# Mutating a nanobody against a bacterial RNA methyltransferase

Target, a bacterial RNA methyltransferase: MAYNEHLAGKVEALLREKPGFTMKKMFGGVGFLLHGNMACGVLSNDLIVRVGPQNYEKYLTLPEAREFDTSGRPMKGWVMVSFEGENKKPDLEIWVQRSAEFALGLPPKCSR

Starting nanobody, numbered sequentially: EVQLVESGGGLVQAGGSLRLSCVASGITVGSYVMAWYRQPPGNERDWVATIYGETLNYADSVKGRFTVSRDNAKNTLYLQMNSLEPEDTATYYCWDNRKNIWGQGTLVTVSS

Co-folded model of the target and the binder:
């Protein structure tokens, strides 16, 4: 199983009524875009969140967030938030909103 | 409760100017992503401009003619529209990302 479809469905529900919403199947996961800019994605049981370079180090101080690293080098501006397990769960709505704020602050790649 | 109320629309001849206002209540203008959209008659709603802190983005079709600004004391977002063209005829909407809230819209009609 490449990604948690239940988690992806919850992310979709939070974003689908925002203007410019689209989804893109990616290798191993699914990405969520606003006006053509990636906001977040789901890979395995993790939310991959685009928070941007200015907020990156601040959000990495939070216990639920860690570096998103695909090749031994962290991607600055992106954090990984795990939703696996029975421990205190991160607030999905807050993390998705943070990604939407960043993506919508970028110049749109499409007007719709 | 969050509410956005647009005003300032009307009938104007091509080459004219209008300033639209979006008065917000229940949220503070300028701290989060807000945007102007427009819906031409019989068409889908199109992105016009975004404000996010000090960052401003404009659709190519309105660059150089439209300006977004805000007045924090009045909690109001503005859209200054200059050099209006008949293709600018639309209902203009103010939108807040945080609550995914739309105003009721204000009609702008540009006659040639």
């Amino acid at each position: 199983m490449a990604y948690n479809e239940h988690l992806a469905g919850k992310v979709e529900a939070l974003l689908r009524e925002k203007p410019g919403f689209t989804m893109k199947k990616m290798f191993g996961g699914v990405g969520f875009l606003l006006h053509g800019n990636m906001a977040c994605g789901v890979l395995s049981n993790d939310l991959i969140v685009r928070v941007g370079p200015q907020n990156y180090e601040k959000y990495l101080t939070l216990p639920e967030a860690r570096e998103f690293d695909t090749s031994g080098r962290p991607m600055k501006g992106w954090v990984m938030v795990s939703f696996e397990g029975e421990n205190k769960k991160p607030d999905l709505e807050i993390w998705v909103q943070r990604s939407a704020e960043f993506a919508l602050g970028l110049p749109p790649k499409c007007s719709r | 409760e969050v509410q956005l109320v647009e005003s300032g629309g009307g009938l104007v001849q091509a080459g004219g100017s209008l300033r639209l206002s979006c008065v917000a209540s229940g949220i503070t203008v300028g701290s989060y992503v807000m945007a102007w959209y427009r819906q031409p008659p019989g068409n889908e709603r199109d992105w016009v401009a975004t404000i996010y802190g000090e960052t401003l983005n404009y659709a190519d079709s309105v660059k150089g003619r439209f300006t977004v600004s805000r007045d924090n004391a009045k909690n109001t977002l503005y859209l200054q529209m200059n050099s209006l063209e008949p293709e600018d005829t639309a209902t203009y909407y103010c939108w807040d990302n945080r609550k995914n809230i739309w105003g009721q819209g204000t009609l702008v009609t540009v006659s040639s």

All structures and binding outcomes here were predicted by computation rather than measured.

## Round 1: Y32S + N97V

The binder's Tyr32 (CDR1) became serine and Asn97 (CDR3) became valine. Neither had assignable contacts, because the starting design had no reliable placement on the target. The pair came out behind in the prediction. The variant was also unplaced, leaving no structural explanation.

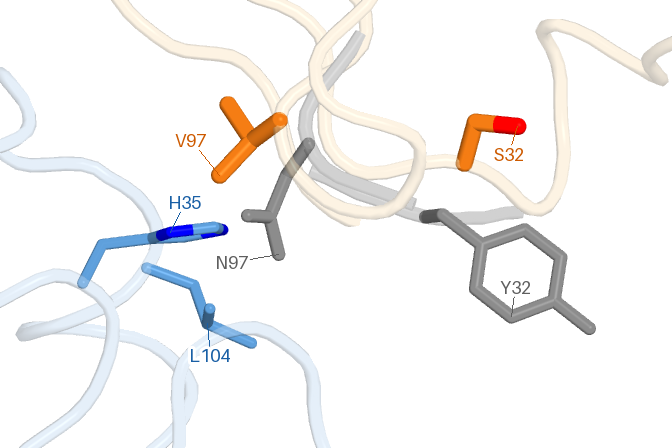
Y32S + N97V with target His35 and Leu104, the old binder overlaid on the new pose (old side chains gray, new orange, target residues blue). Only one of the repeated predictions is pictured each time, with dashes for its possible hydrogen bonds; the discussion ignores those that don't recur across predictions.

## Round 2: T55Y

Tyrosine replaced the small, polar Thr55 in CDR2 of the starting design, where contacts were undefined. This was predicted to weaken binding, and the position of the complex remained too uncertain to say why.

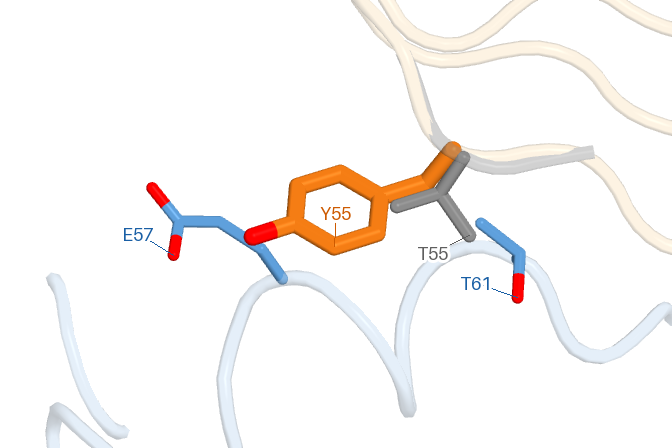
T55Y with target Glu57 and Thr61, the old binder overlaid on the new pose.

## Round 3: N97F + N100Y

Two CDR3 asparagines, neither with known partners, became aromatic. The variant underperformed the starting design in silico. Again no credible binding mode emerged, so the start was retained.

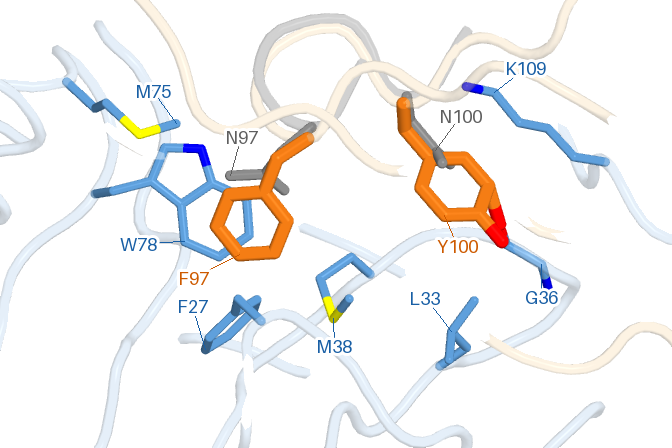
N97F + N100Y with target residues including Phe27, Met38 and Trp78, the old binder overlaid on the new pose.

## Round 4: Y52A

Tyr52 in CDR2, also without defined contacts, was trimmed to alanine. The mutation was predicted to improve binding and was carried forward. The nanobody now settled on the target, with Ala52 grazing target Gly105. The bulky ring may have prevented a close approach to that helix.

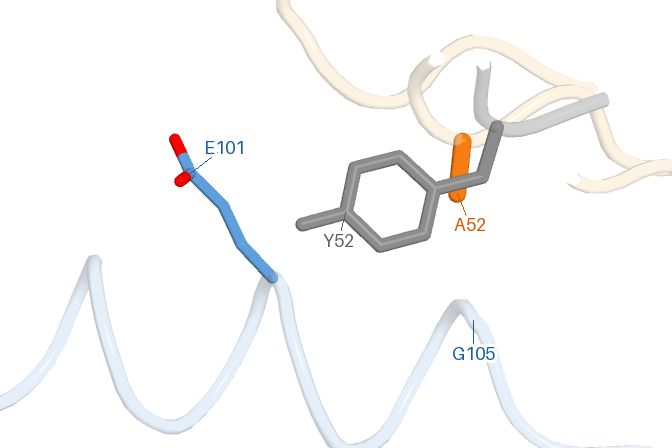
Y52A with target Glu101 and Gly105.

## Round 5: N97F

Binder Asn97 hydrogen-bonded to target Lys18 through both backbone and side chain, and rested against Leu104. With phenylalanine there, the design scored far below the best design so far. It no longer docked convincingly, probably because the ring was too large and could not replace the amide's hydrogen bond.

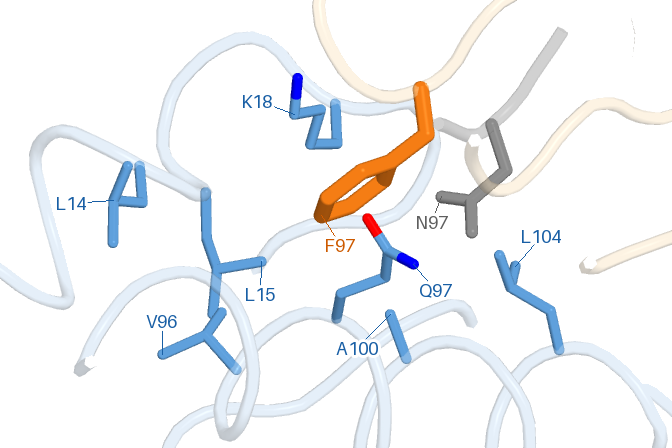
N97F with target residues including Lys18, Gln97, Ala100 and Leu104.

## Round 6: T50I

Thr50 in CDR2, which only brushed target Leu104, became isoleucine. The design came out ahead in the prediction, and the mutation was kept. Ile50 lightly contacted target His35, Leu104 and Pro108. The binder's framework Trp47 gained packing against His35, while its Asn57 lost packing against Pro107. A larger nonpolar side chain plausibly suited this mostly hydrophobic patch.

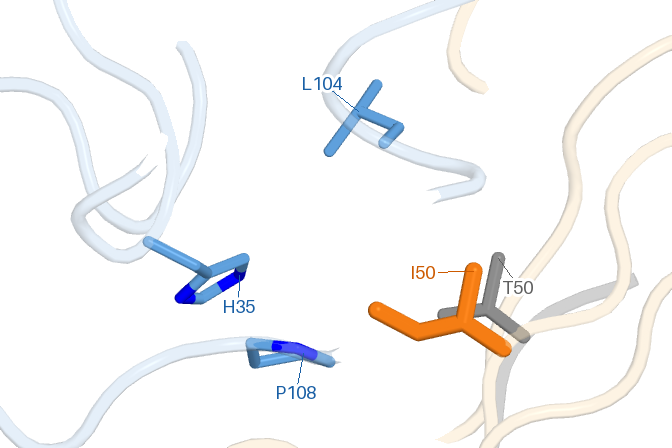
T50I with target His35, Leu104 and Pro108.

## Round 7: N57D + N100L

Binder Asn57 (CDR2) hydrogen-bonded to the backbone of target Gly105 and lay against Pro108, while binder Asn100 (CDR3) leaned on target Lys18. Changing them to aspartate and leucine was predicted to impair binding severely. No dependable pose remained, and this round alone could not apportion the blame.

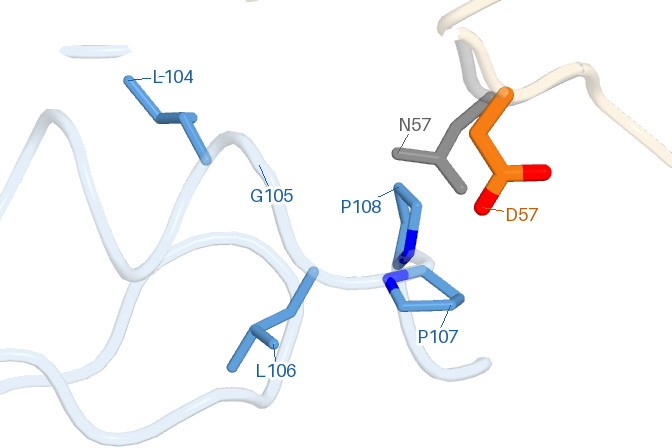
N57D with target Leu104 through Pro108, the variant overlaid on the earlier design's pose.

## Round 8: N97Y

Tyrosine replaced binder Asn97, with its hydrogen bonds to target Lys18 and its contact with Leu104. The variant fell far behind the best design so far in the prediction.

Tyr97 kept the backbone hydrogen bond and packed against target Lys18, Gln97 and Ala100, but lost the side-chain bond and the Leu104 contact. Elsewhere, binder Ile50 and Thr55 gained packing on target Leu104 and Gly105, respectively. Binder Tyr32 left target Glu101, and Asn57's hydrogen bond moved from Gly105 to the Leu106 backbone. As with phenylalanine, a ring seemed a poor substitute for the compact amide, despite the new contacts.

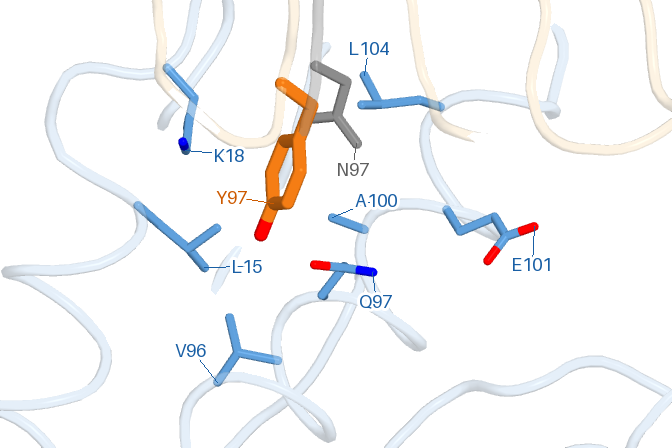
N97Y with target residues including Lys18, Gln97, Ala100 and Leu104.

## Round 9: V33N + N57L

Val33 in CDR1, nestled against target Glu101 and Leu104, became asparagine. Binder Asn57, the partner of target Gly105 and Pro108, became leucine. Together they were predicted to weaken binding sharply. The nanobody lost its defined placement, which could have reflected added polarity at 33, a missing hydrogen bond at 57, or both.

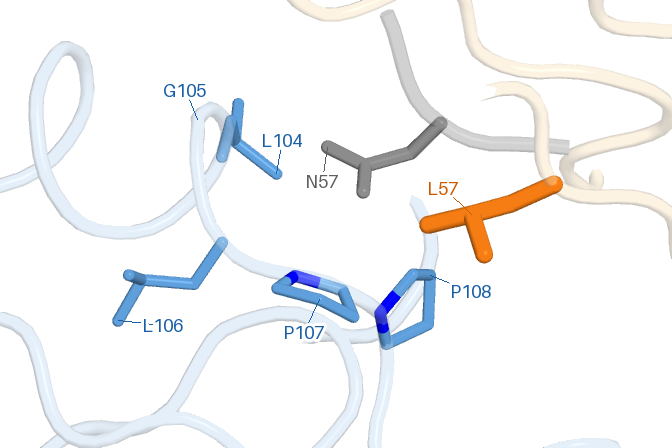
N57L with target Leu104 through Pro108.

## Round 10: V33N

Binder Val33 was changed to asparagine alone, testing its packing against target Glu101 and Leu104. This design scored far below the best design so far and had no trustworthy pose. The mutation was therefore damaging without N57L, probably because a polar amide was costly to bury against leucine.

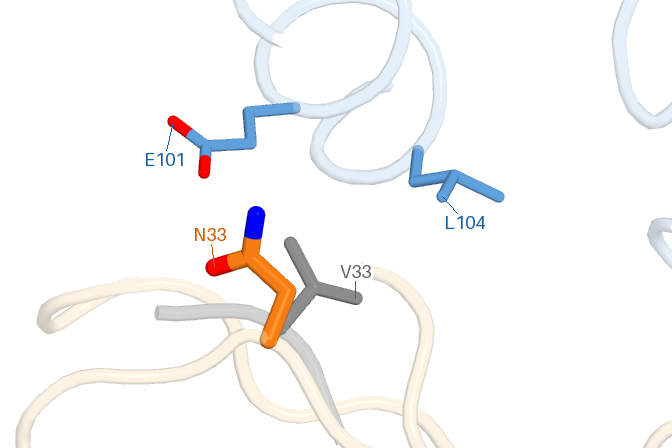
V33N with target Glu101 and Leu104, the variant overlaid on the earlier design's pose.

## Round 11: N57D

Aspartate alone replaced binder Asn57 at its contact with target Gly105 and Pro108. The variant underperformed badly in silico. The pose dissolved as in round 7, without any help from N100L. Aspartate has nearly the shape of asparagine, but its charged side chain cannot donate a hydrogen bond to a backbone carbonyl, which likely mattered here.

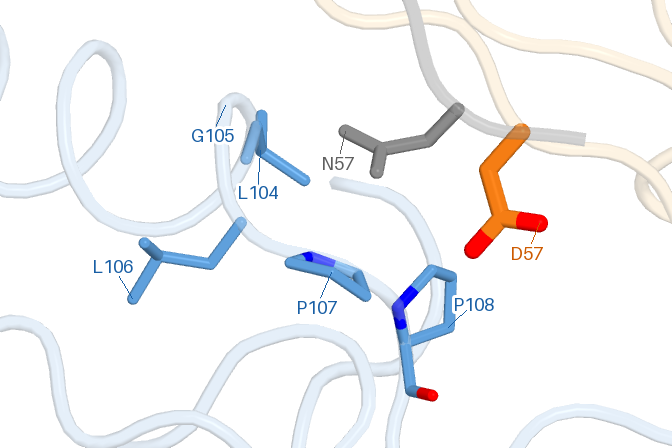
N57D with target Leu104 through Pro108.

## Round 12: N57V

The same Asn57, bonded to target Gly105 and touching Pro108, next became valine. This was predicted to impair binding greatly. Val57 still packed on Pro108, but the hydrogen bond was gone and binder Tyr32 lost contact with target Glu101. Nonpolar contact apparently could not stand in for the amide.

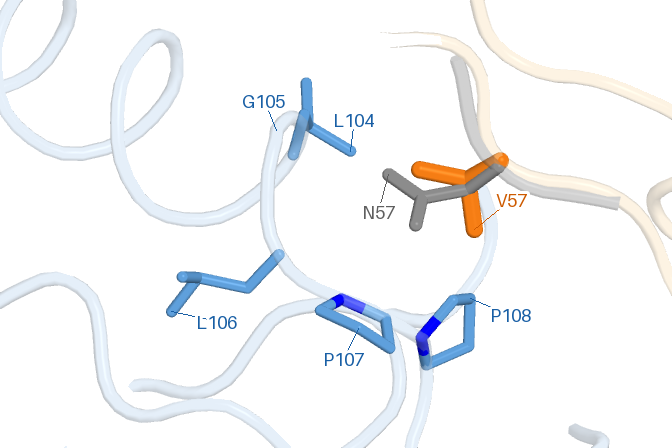
N57V with target Leu104 through Pro108.

## Round 13: Y32T + G53L

Binder Tyr32, which lay against target Glu101, became threonine, and Gly53 in CDR2, which had no persistent contact, became leucine. The pair outperformed the best design so far in silico, and both mutations were carried forward.

Neither new residue touched the target consistently. Instead, binder Thr55 gained a hydrogen bond to the Gly105 backbone, Asn57 regained packing on Pro107, and Arg98 formed a salt bridge with Glu101. The benefit may have come from reseating the loops, though neither mutation could be credited individually.

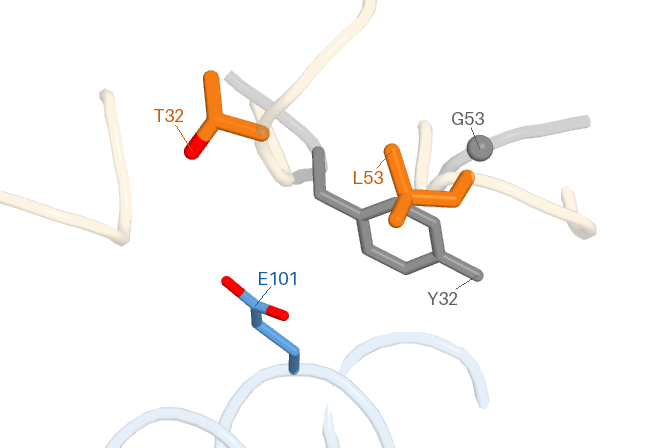
Y32T + G53L with target Glu101.

## Round 14: N57K

Binder Asn57, now against target Pro107 as well as Pro108 and still bonded to Gly105, became lysine. Binding was predicted to weaken drastically, and no stable placement was found. Lysine can donate hydrogen bonds, but was probably too long and too charged to take over from the short, neutral amide.

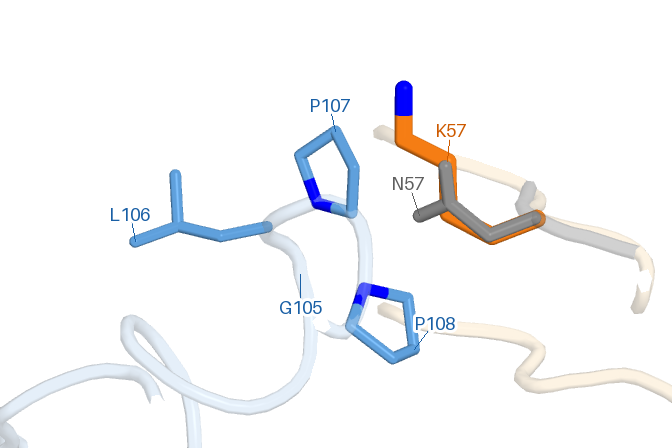
N57K with target Gly105 through Pro108.

## Round 15: I50E + E54R

Two CDR2 residues changed. Ile50, in light contact with target His35, Leu104 and Pro108, became glutamate, and Glu54, which skimmed target Gln54, became arginine. The variant came out far behind in the prediction and could not be placed reliably. A carboxylate in the hydrophobic patch was a plausible cause, but the charge reversal at 54 was not tested separately.

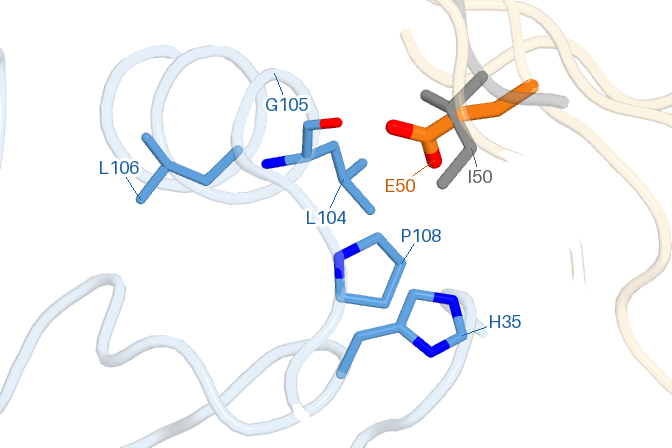
I50E with target His35, Leu104, Gly105, Leu106 and Pro108.

## Round 16: R98Y

Arg98 in CDR3 packed against target Gln97 and made the salt bridge with Glu101. Replacing it with tyrosine was predicted to strengthen binding, and the mutation was kept. Tyr98 only grazed Gln97, so the contacts did not explain the gain, although the salt bridge was evidently dispensable.

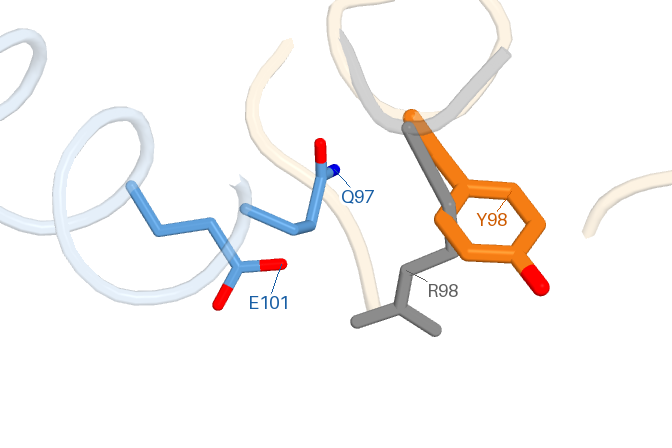
R98Y with target Gln97 and Glu101.

## What this target wanted from a binder

The best design overall carried Y32T + T50I + Y52A + G53L + R98Y. It scored far above the start, and its interface was predicted with confidence.

Final sequence: EVQLVESGGGLVQAGGSLRLSCVASGITVGSTVMAWYRQPPGNERDWVAIIALETLNYADSVKGRFTVSRDNAKNTLYLQMNSLEPEDTATYYCWDNYKNIWGQGTLVTVSS

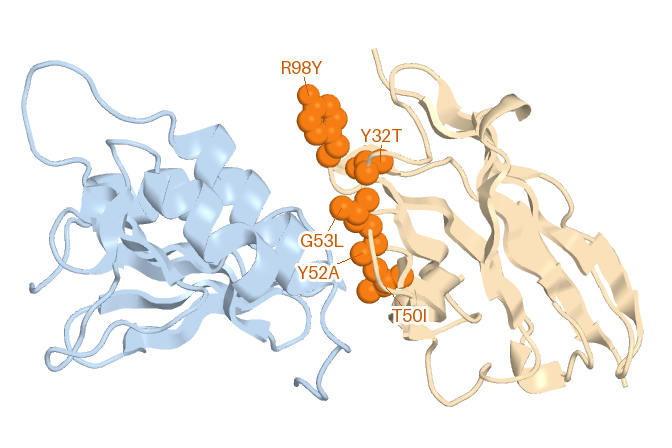
The final complex, with the target pale blue, the binder pale orange and the side chains changed from the start as orange spheres.

The predictions favored short, neutral amides at two binder positions. Asn57 hydrogen-bonded to the target's Gly105 backbone, as did Thr55, and packed on Pro107 and Pro108. Asn97 hydrogen-bonded to target Lys18 and touched Leu104.

They also favored nonpolar side chains around target Leu104, with Val33 against it and Ile50 nearby, and a small residue at binder position 52. Binder Trp95 covered target Lys18, Pro19 and Leu104, while Asn100 touched Lys18 and bonded to the Glu17 backbone. The framework added aromatic contacts that no mutation tested: Tyr37 on target Pro19 and His35, with a hydrogen bond to the latter, Trp47 on His35 and Pro108, and Trp102 on Pro19.

The predictions disfavored aspartate, valine or lysine at binder position 57, aromatic rings at 97, asparagine at 33 and, less certainly, a negative charge at 50. Extra contacts or a salt bridge did not by themselves mean better predicted binding.